Substitutions in a nanobody against a GNAT family N-acetyltransferase

The target is a GNAT family N-acetyltransferase from Bacillaceae, and the sequence used may be a single domain of the protein. The site addressed by the binder, a 118-residue nanobody, spans a largely nonpolar strand surface and a neighbouring loop. All structures and binding effects described here are predictions, however believable, and none has been measured.

Target sequence: MLFQIVNLFPIIAEIDGKPASISGMALFKRPPYPENPQGLEAYILNMYTLPEYRGKGLAGKLLECCIEESKQSGVKRIWLHATEAGEPLYAKMGFIKKNNEMEKFLQEGSKESTPSIQ

Starting nanobody: QVQLVESGGGLVQAGGSLRLSCVVSGSISNIIFGGWYRQAPGKQRELVAAILGGGFTFYVDSVKGRFTISKDNAKKTVYLQMNSLKPEDTADYFCNLDADPNGANNVWGQGTQVTVSS

Co-folded model of the target and the binder:
Amino acid sequence: MLFQIVNLFPIIAEIDGKPASISGMALFKRPPYPENPQGLEAYILNMYTLPEYRGKGLAGKLLECCIEESKQSGVKRIWLHATEAGEPLYAKMGFIKKNNEMEKFLQEGSKESTPSIQ
Amino acid sequence: QVQLVESGGGLVQAGGSLRLSCVVSGSISNIIFGGWYRQAPGKQRELVAAILGGGFTFYVDSVKGRFTISKDNAKKTVYLQMNSLKPEDTADYFCNLDADPNGANNVWGQGTQVTVSS
């Protein structure tokens, strides 16, 4: 396995001491490489702004909290899977879309069949 | 056309336990947020616990260690297990779900009353 989860915890953006936007953050370790010799990375997932706080830029503030937590944890690379709707926010915050990644979903008993060309 | 129905509220002595259920009726996929809120008389409705699409959970400080949020995807149900109940937990409890990270599919239940006697 190339990645092992080191820690998994919430990141919360608050207004007036009340939770307003919530995300998960996974810290994990991968094989080292020159730009990240300790191999520590953060994955940001499940970003959600509570309904009563929509339209106030809280998704951006939450992402700032995630970035600051990552810095304090010694992380060198932060990444996420963006929806098309979220891409402008992430780009504005300095995330760069990478298009050289490839993925394969492993499914139980489903992919050894030859496709029909009918 | 998604509807939420809460159940499991009632009157309980301090120190007791209750389990709230929130059953989803209708077609809903990819729940990315499930939350339990509460509203005490004369107070604003507040988030108590949340579960994100990846199974990640969040609790406000006043209930940490006492309440547990969970979900059962097969039963389309979100639960709140409430242990060591206190009179200050007395409130109407509401389930809230969303299937869209931008809030487009946010749905509320009608609530279930929890009363904790001293």

Residues are numbered sequentially along each chain, without an antibody numbering scheme. At the start, the nanobody's second binding loop, CDR2, lays L52, F56 and F58 on the target's strands, while framework residues Q44 and L47 meet target K18 and P19. CDR1 and CDR3 face the target loop running from N46 to R54. Each mutant is made from, and compared with, the best design so far, called the parent.

The first mutant is F33I/N106L. In the parent, binder F33 rests against target Y48 and L50, and binder N106 hydrogen-bonds to target Y48 and touches P51. The result is a large predicted loss, and the parent stays. The mutant cannot be placed reliably on the target, so its contacts are unknown. Losing the aromatic ring, the hydrogen-bonding amide or both could be responsible.

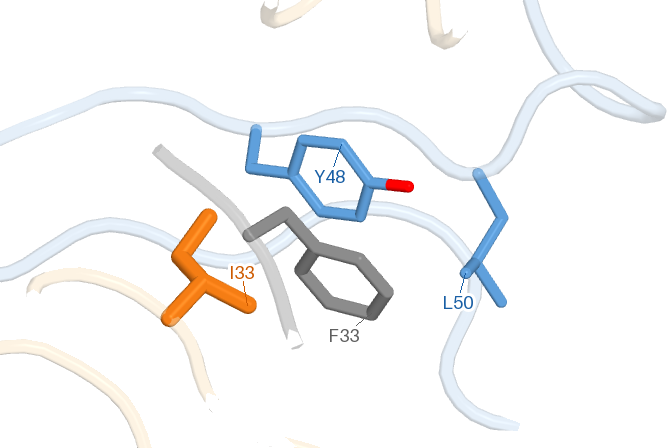
F33I beside target Y48 and L50, with the old side chain in gray, the new one in orange and target residues in blue. Here and below, any dashes link polar atoms that lie close in one sampled model; only those that persist from model to model count as bonds in the text.

N102D changes a CDR3 residue whose backbone hydrogen-bonds to target R54. The predicted effect is neutral, and the substitution is not kept. The aspartate instead touches and hydrogen-bonds to target T83, so one polar contact may simply replace another of similar worth.

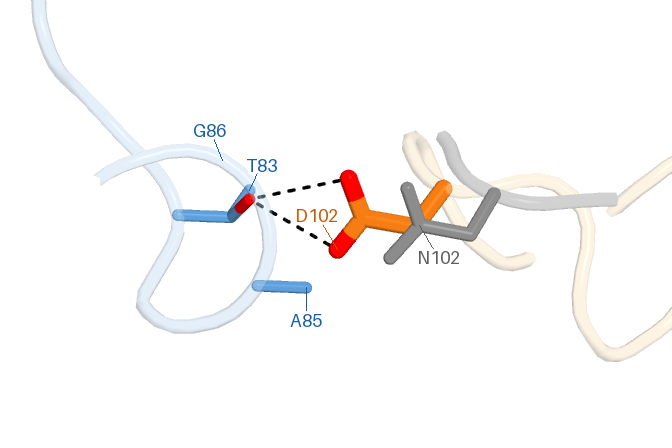
N102D with target T83, A85 and G86.

G53Y/F58I alters CDR2, where G53 grazes target N46 and F58 lies against target I12, P19 and I22. The modelled interface deteriorates, and the pair is dropped. No dependable binding geometry emerges. Tyrosine may be too bulky for the glycine's place, or isoleucine may cover the nonpolar strand surface less well than a flat ring.

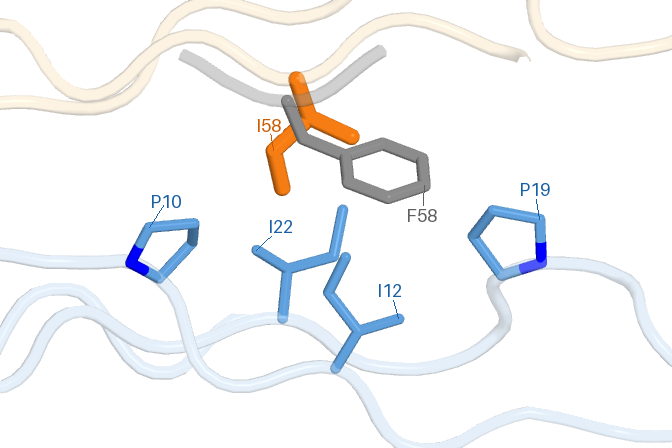
F58I with target P10, I12, P19 and I22.

In D98V/G103E, both substitutions fall in CDR3. Binder D98 sits against target Y48 and hydrogen-bonds to it, while G103 only brushes target R54. This mutant is predicted to diminish binding sharply and is set aside. Its position on the target is uncertain. Valine cannot accept a hydrogen bond from a tyrosine hydroxyl, which is a likely cost, though replacing a flexible glycine could also disturb the loop.

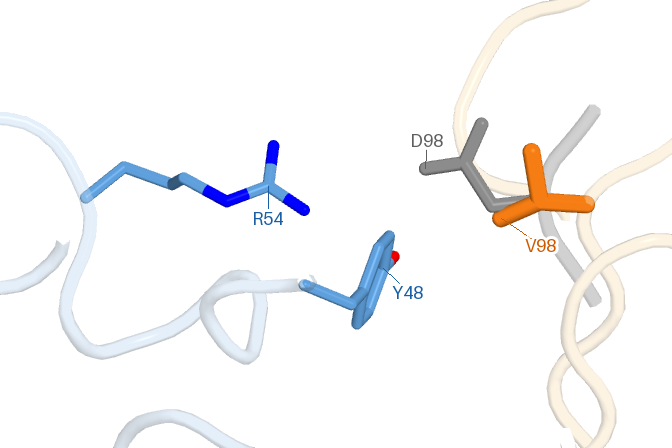
D98V, overlaid on the parent's pose, with target Y48 and R54.

I32W/G53T enlarges binder I32, which contacts target Y48 from CDR1, and G53, at the edge of target N46. Predicted binding is essentially unchanged, so the parent remains. The tryptophan reaches target N46 as well as Y48, and the threonine still hardly meets N46. The extra contact apparently brings little, unless the two substitutions offset each other.

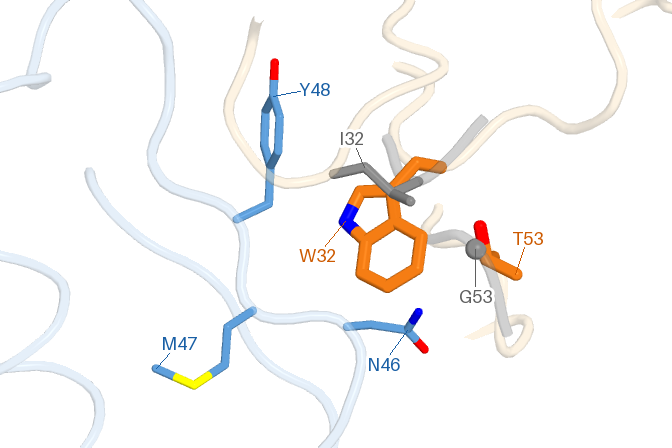
I32W and G53T with target N46, M47 and Y48.

Next comes A50T/F56R in CDR2. Binder A50 makes only glancing contact with target I22, whereas F56 covers target L8, F9, P10 and G24. The predicted effect is strongly negative, and neither substitution is retained. There is no trustworthy model of the complex. A charged arginine would plausibly be costly to bury on this nonpolar patch, but crowding by the threonine cannot be excluded.

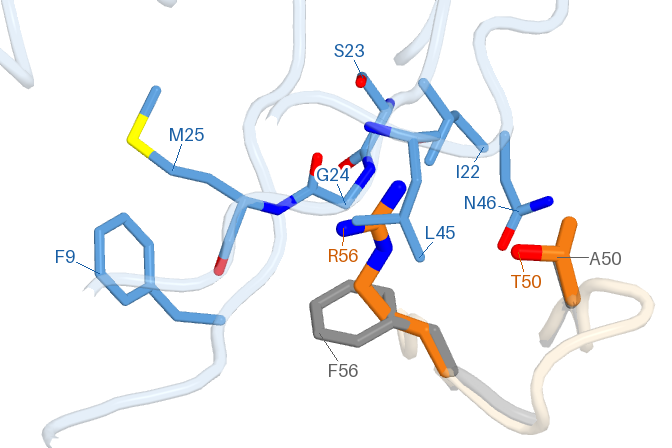
A50T and F56R, overlaid on the parent's pose, with target residues including F9, I22, G24 and L45.

I32Y/T57L replaces binder I32, which leans on target Y48, and T57, which scarcely reaches target P10. The modelled interface improves, and this mutant becomes the parent. The tyrosine lies against target N46 and Y48 and hydrogen-bonds to the backbone of M47, while the leucine remains marginal. Tryptophan reached the same neighbours without that bond, which suggests that tyrosine's polar contact matters, although the substitutions are not tested separately.

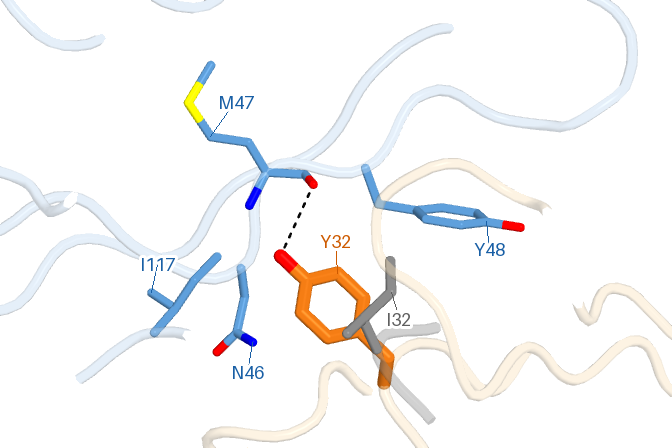
I32Y with target N46, M47, Y48 and I117.

F56V/D100T is made on this new parent, where binder F56 contacts target L8, F9, G24, M25 and L45, and D100 in CDR3 skims target Y48. The outcome is a predicted gain, and both substitutions are carried forward. Valine keeps target L8, F9 and G24, gives up M25 and L45, and picks up P10. The threonine stays peripheral. A compact nonpolar side chain may sit more comfortably on these strands, but the contacts do not clearly explain the gain or assign it to either substitution.

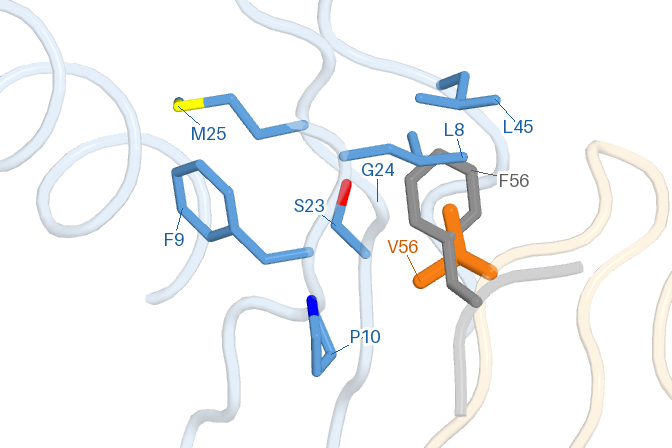
F56V with target residues including L8, F9, P10, G24, M25 and L45.

F33L changes only the CDR1 ring that rests on target Y48 and L50. The modelled interface deteriorates badly, and phenylalanine stays. The mutant has no reliable placement. Because leucine is also nonpolar, hydrophobicity alone seems insufficient here, and the ring's reach and flat face probably matter.

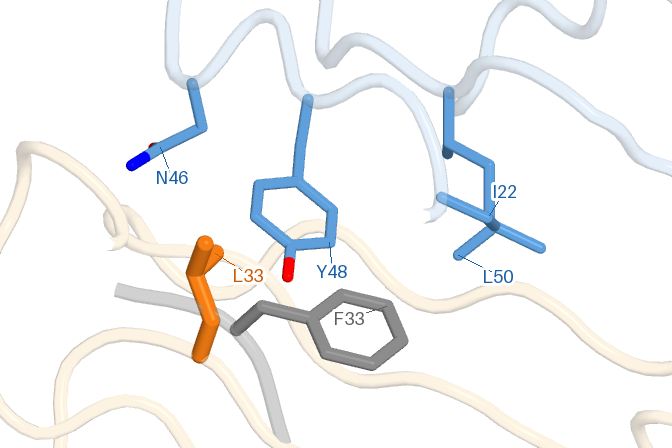
F33L, overlaid on the parent's pose, with target I22, N46, Y48 and L50.

L52S/N106F involves both parts of the site. Binder L52 nestles against target I22, S23 and N46, and binder N106 hydrogen-bonds to target Y48. A large predicted loss follows, leaving the parent in place. No new contacts can be read with confidence. Serine removes most of a nonpolar side chain and phenylalanine removes a hydrogen-bonding group, so either could do the damage.

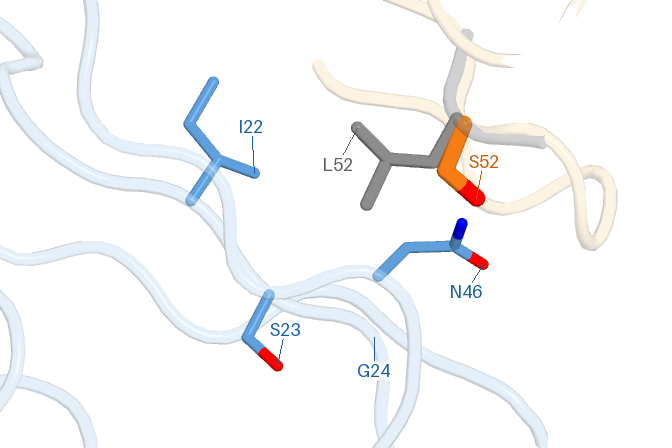
L52S, overlaid on the parent's pose, with target I22, S23, G24 and N46.

F33V/N106I puts branched aliphatic residues in place of binder F33, which touches target Y48 and L50, and binder N106, a hydrogen-bond partner of that same tyrosine. The pair is predicted to diminish binding greatly and is discarded. The model cannot settle how this mutant sits. The result echoes F33I/N106L, and F33L suggests that removing the ring could be enough to cause it.

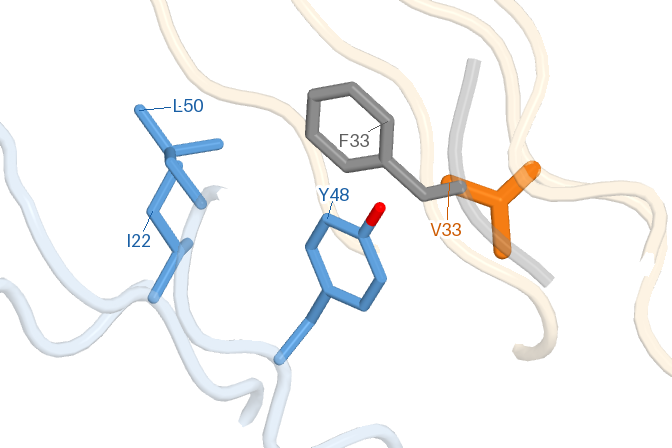
F33V, overlaid on the parent's pose, with target I22, Y48 and L50.

G54A adds a methyl group to a CDR2 residue whose backbone hydrogen-bonds to target N46. It is predicted to boost binding, and the mutant becomes the parent. Alanine preserves the bond and adds contact with target L45, and binder Y32 gains a hydrogen bond from its own backbone to target N46. The methyl probably fills a small space, and it may also steady the loop, since alanine allows fewer backbone conformations than glycine.

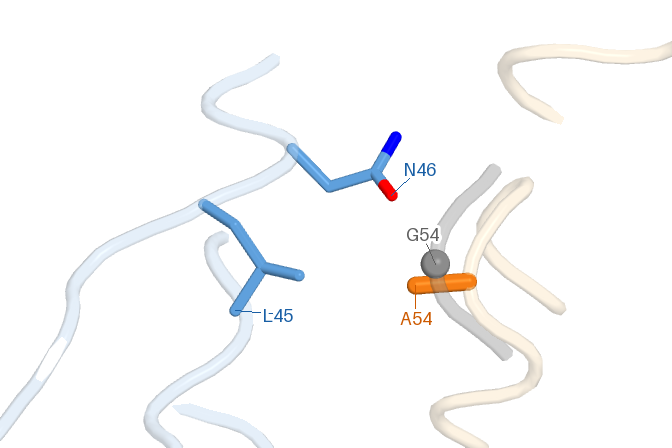
G54A with target L45 and N46.

F58I/D98I replaces binder F58, now lying on target P10, I12 and P19, and binder D98, which touches and hydrogen-bonds to target Y48. The predicted effect is strongly negative, so the parent is unchanged. The complex is too uncertain to interpret. Both positions were altered in earlier unfavorable pairs, which fits a need for the ring, the carboxylate or both, without separating them.

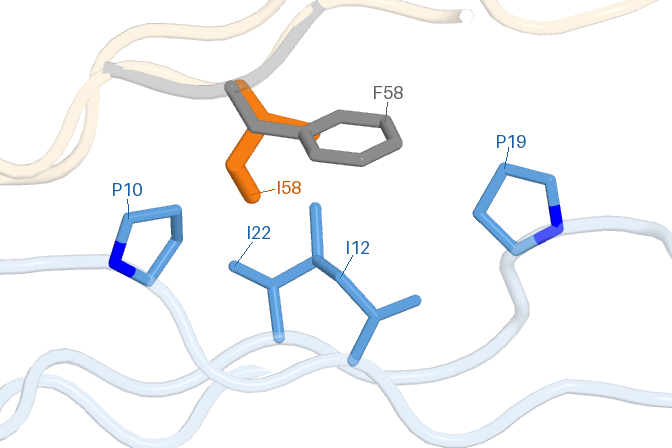
F58I, overlaid on the parent's pose, with target P10, I12, P19 and I22.

N106Y exchanges the CDR3 amide that hydrogen-bonds to target Y48 and sits against P51. The predicted loss is large, and asparagine is retained. The tyrosine only grazes those target residues and makes no hydrogen bond to Y48, and the backbone bond from binder Y32 to target N46 also disappears. A hydroxyl on a long, rigid side chain apparently cannot stand in for a short amide. This agrees with the losses in pairs carrying leucine, phenylalanine or isoleucine here.

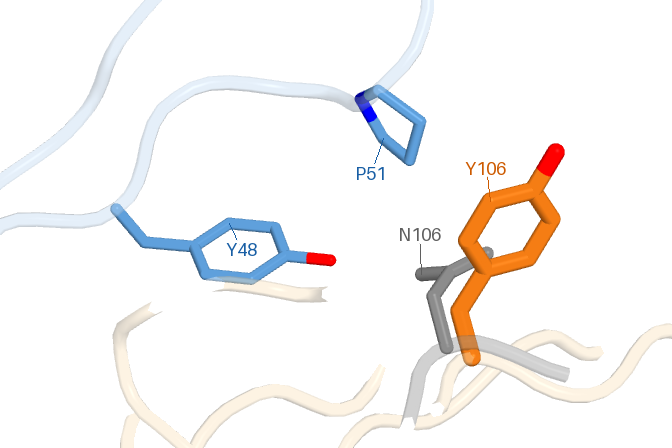
N106Y with target Y48 and P51.

Y32W/F58M changes two aromatic residues. Binder Y32 lies against target N46 and Y48, bonds to N46 through its own backbone, and bonds to the backbone of target M47. Binder F58 covers target P10, I12 and P19. The modelled interface deteriorates, and the mutant is not kept. Tryptophan retains the packing but loses the hydrogen bonds. Methionine touches the same residues as phenylalanine did, and binder V60 now meets target P19. The missing bonds are the most visible explanation, though methionine may also fit less well.

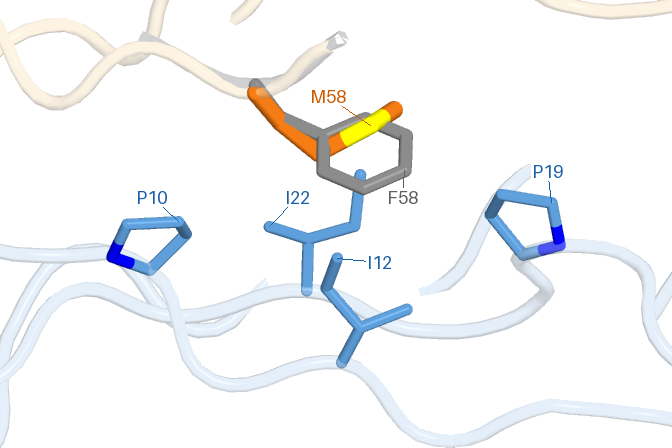
F58M with target P10, I12, P19 and I22.

F58A shortens the binder side chain spanning target P10, I12 and P19 to a methyl group. This is predicted to diminish binding severely, and the parent stands. No credible bound arrangement is found. Alanine presumably leaves the nonpolar patch uncovered, and this single substitution supports the idea that losing the ring contributed to the losses with isoleucine and methionine.

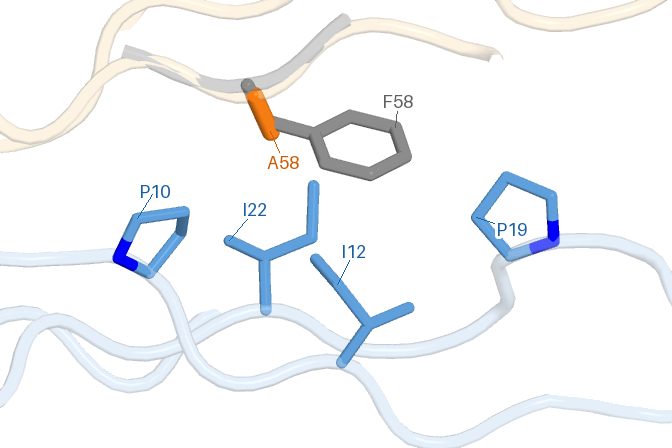
F58A, overlaid on the parent's pose, with target P10, I12, P19 and I22.

The best design overall is the parent produced by G54A, which carries I32Y/G54A/F56V/T57L/D100T. It shows a large predicted gain over the starting nanobody, and its interface is modelled with moderate confidence.

Final nanobody: QVQLVESGGGLVQAGGSLRLSCVVSGSISNIYFGGWYRQAPGKQRELVAAILGAGVLFYVDSVKGRFTISKDNAKKTVYLQMNSLKPEDTADYFCNLDATPNGANNVWGQGTQVTVSS

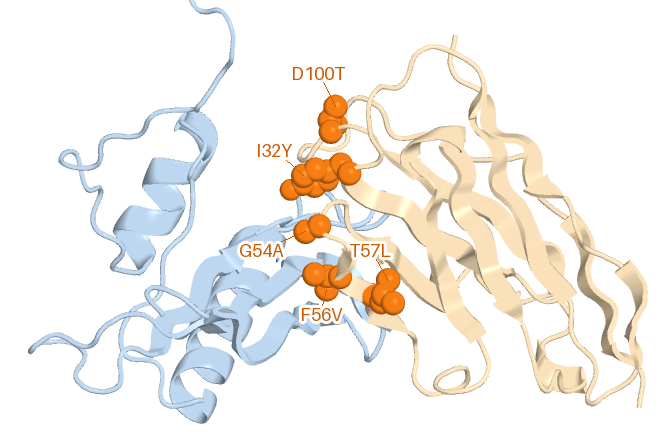
The whole final complex, with the target in pale blue, the binder in pale orange and the side chains that differ from the start as orange spheres.

At the target's loop, the predictions favor a binder that surrounds Y48 with aromatic rings and short polar side chains. That means phenylalanine at binder position 33, against target Y48 and L50, and tyrosine at 32, where it can also hydrogen-bond to target N46 and M47. Binder N106 and D98 supply hydrogen bonds to target Y48. Single substitutions support the choices at 33 and 106, while the evidence at 32 and 98 comes only from pairs.

On the strands, the predictions favor nonpolar side chains of the appropriate size: phenylalanine at binder position 58 over target P10, I12 and P19, alanine at 54 against target L45, and probably valine at 56 and leucine at 52. Binder L57 and T100 hardly touch the target and have no demonstrated benefit of their own, and the framework contacts from Q44 and L47 are untested. The changes to avoid, on these predictions, are removing the rings at 33 or 58 and putting bulky or nonpolar residues at 106. With less certainty, the same goes for aliphatic residues at 98, serine at 52, arginine at 56 and tryptophan in place of tyrosine at 32.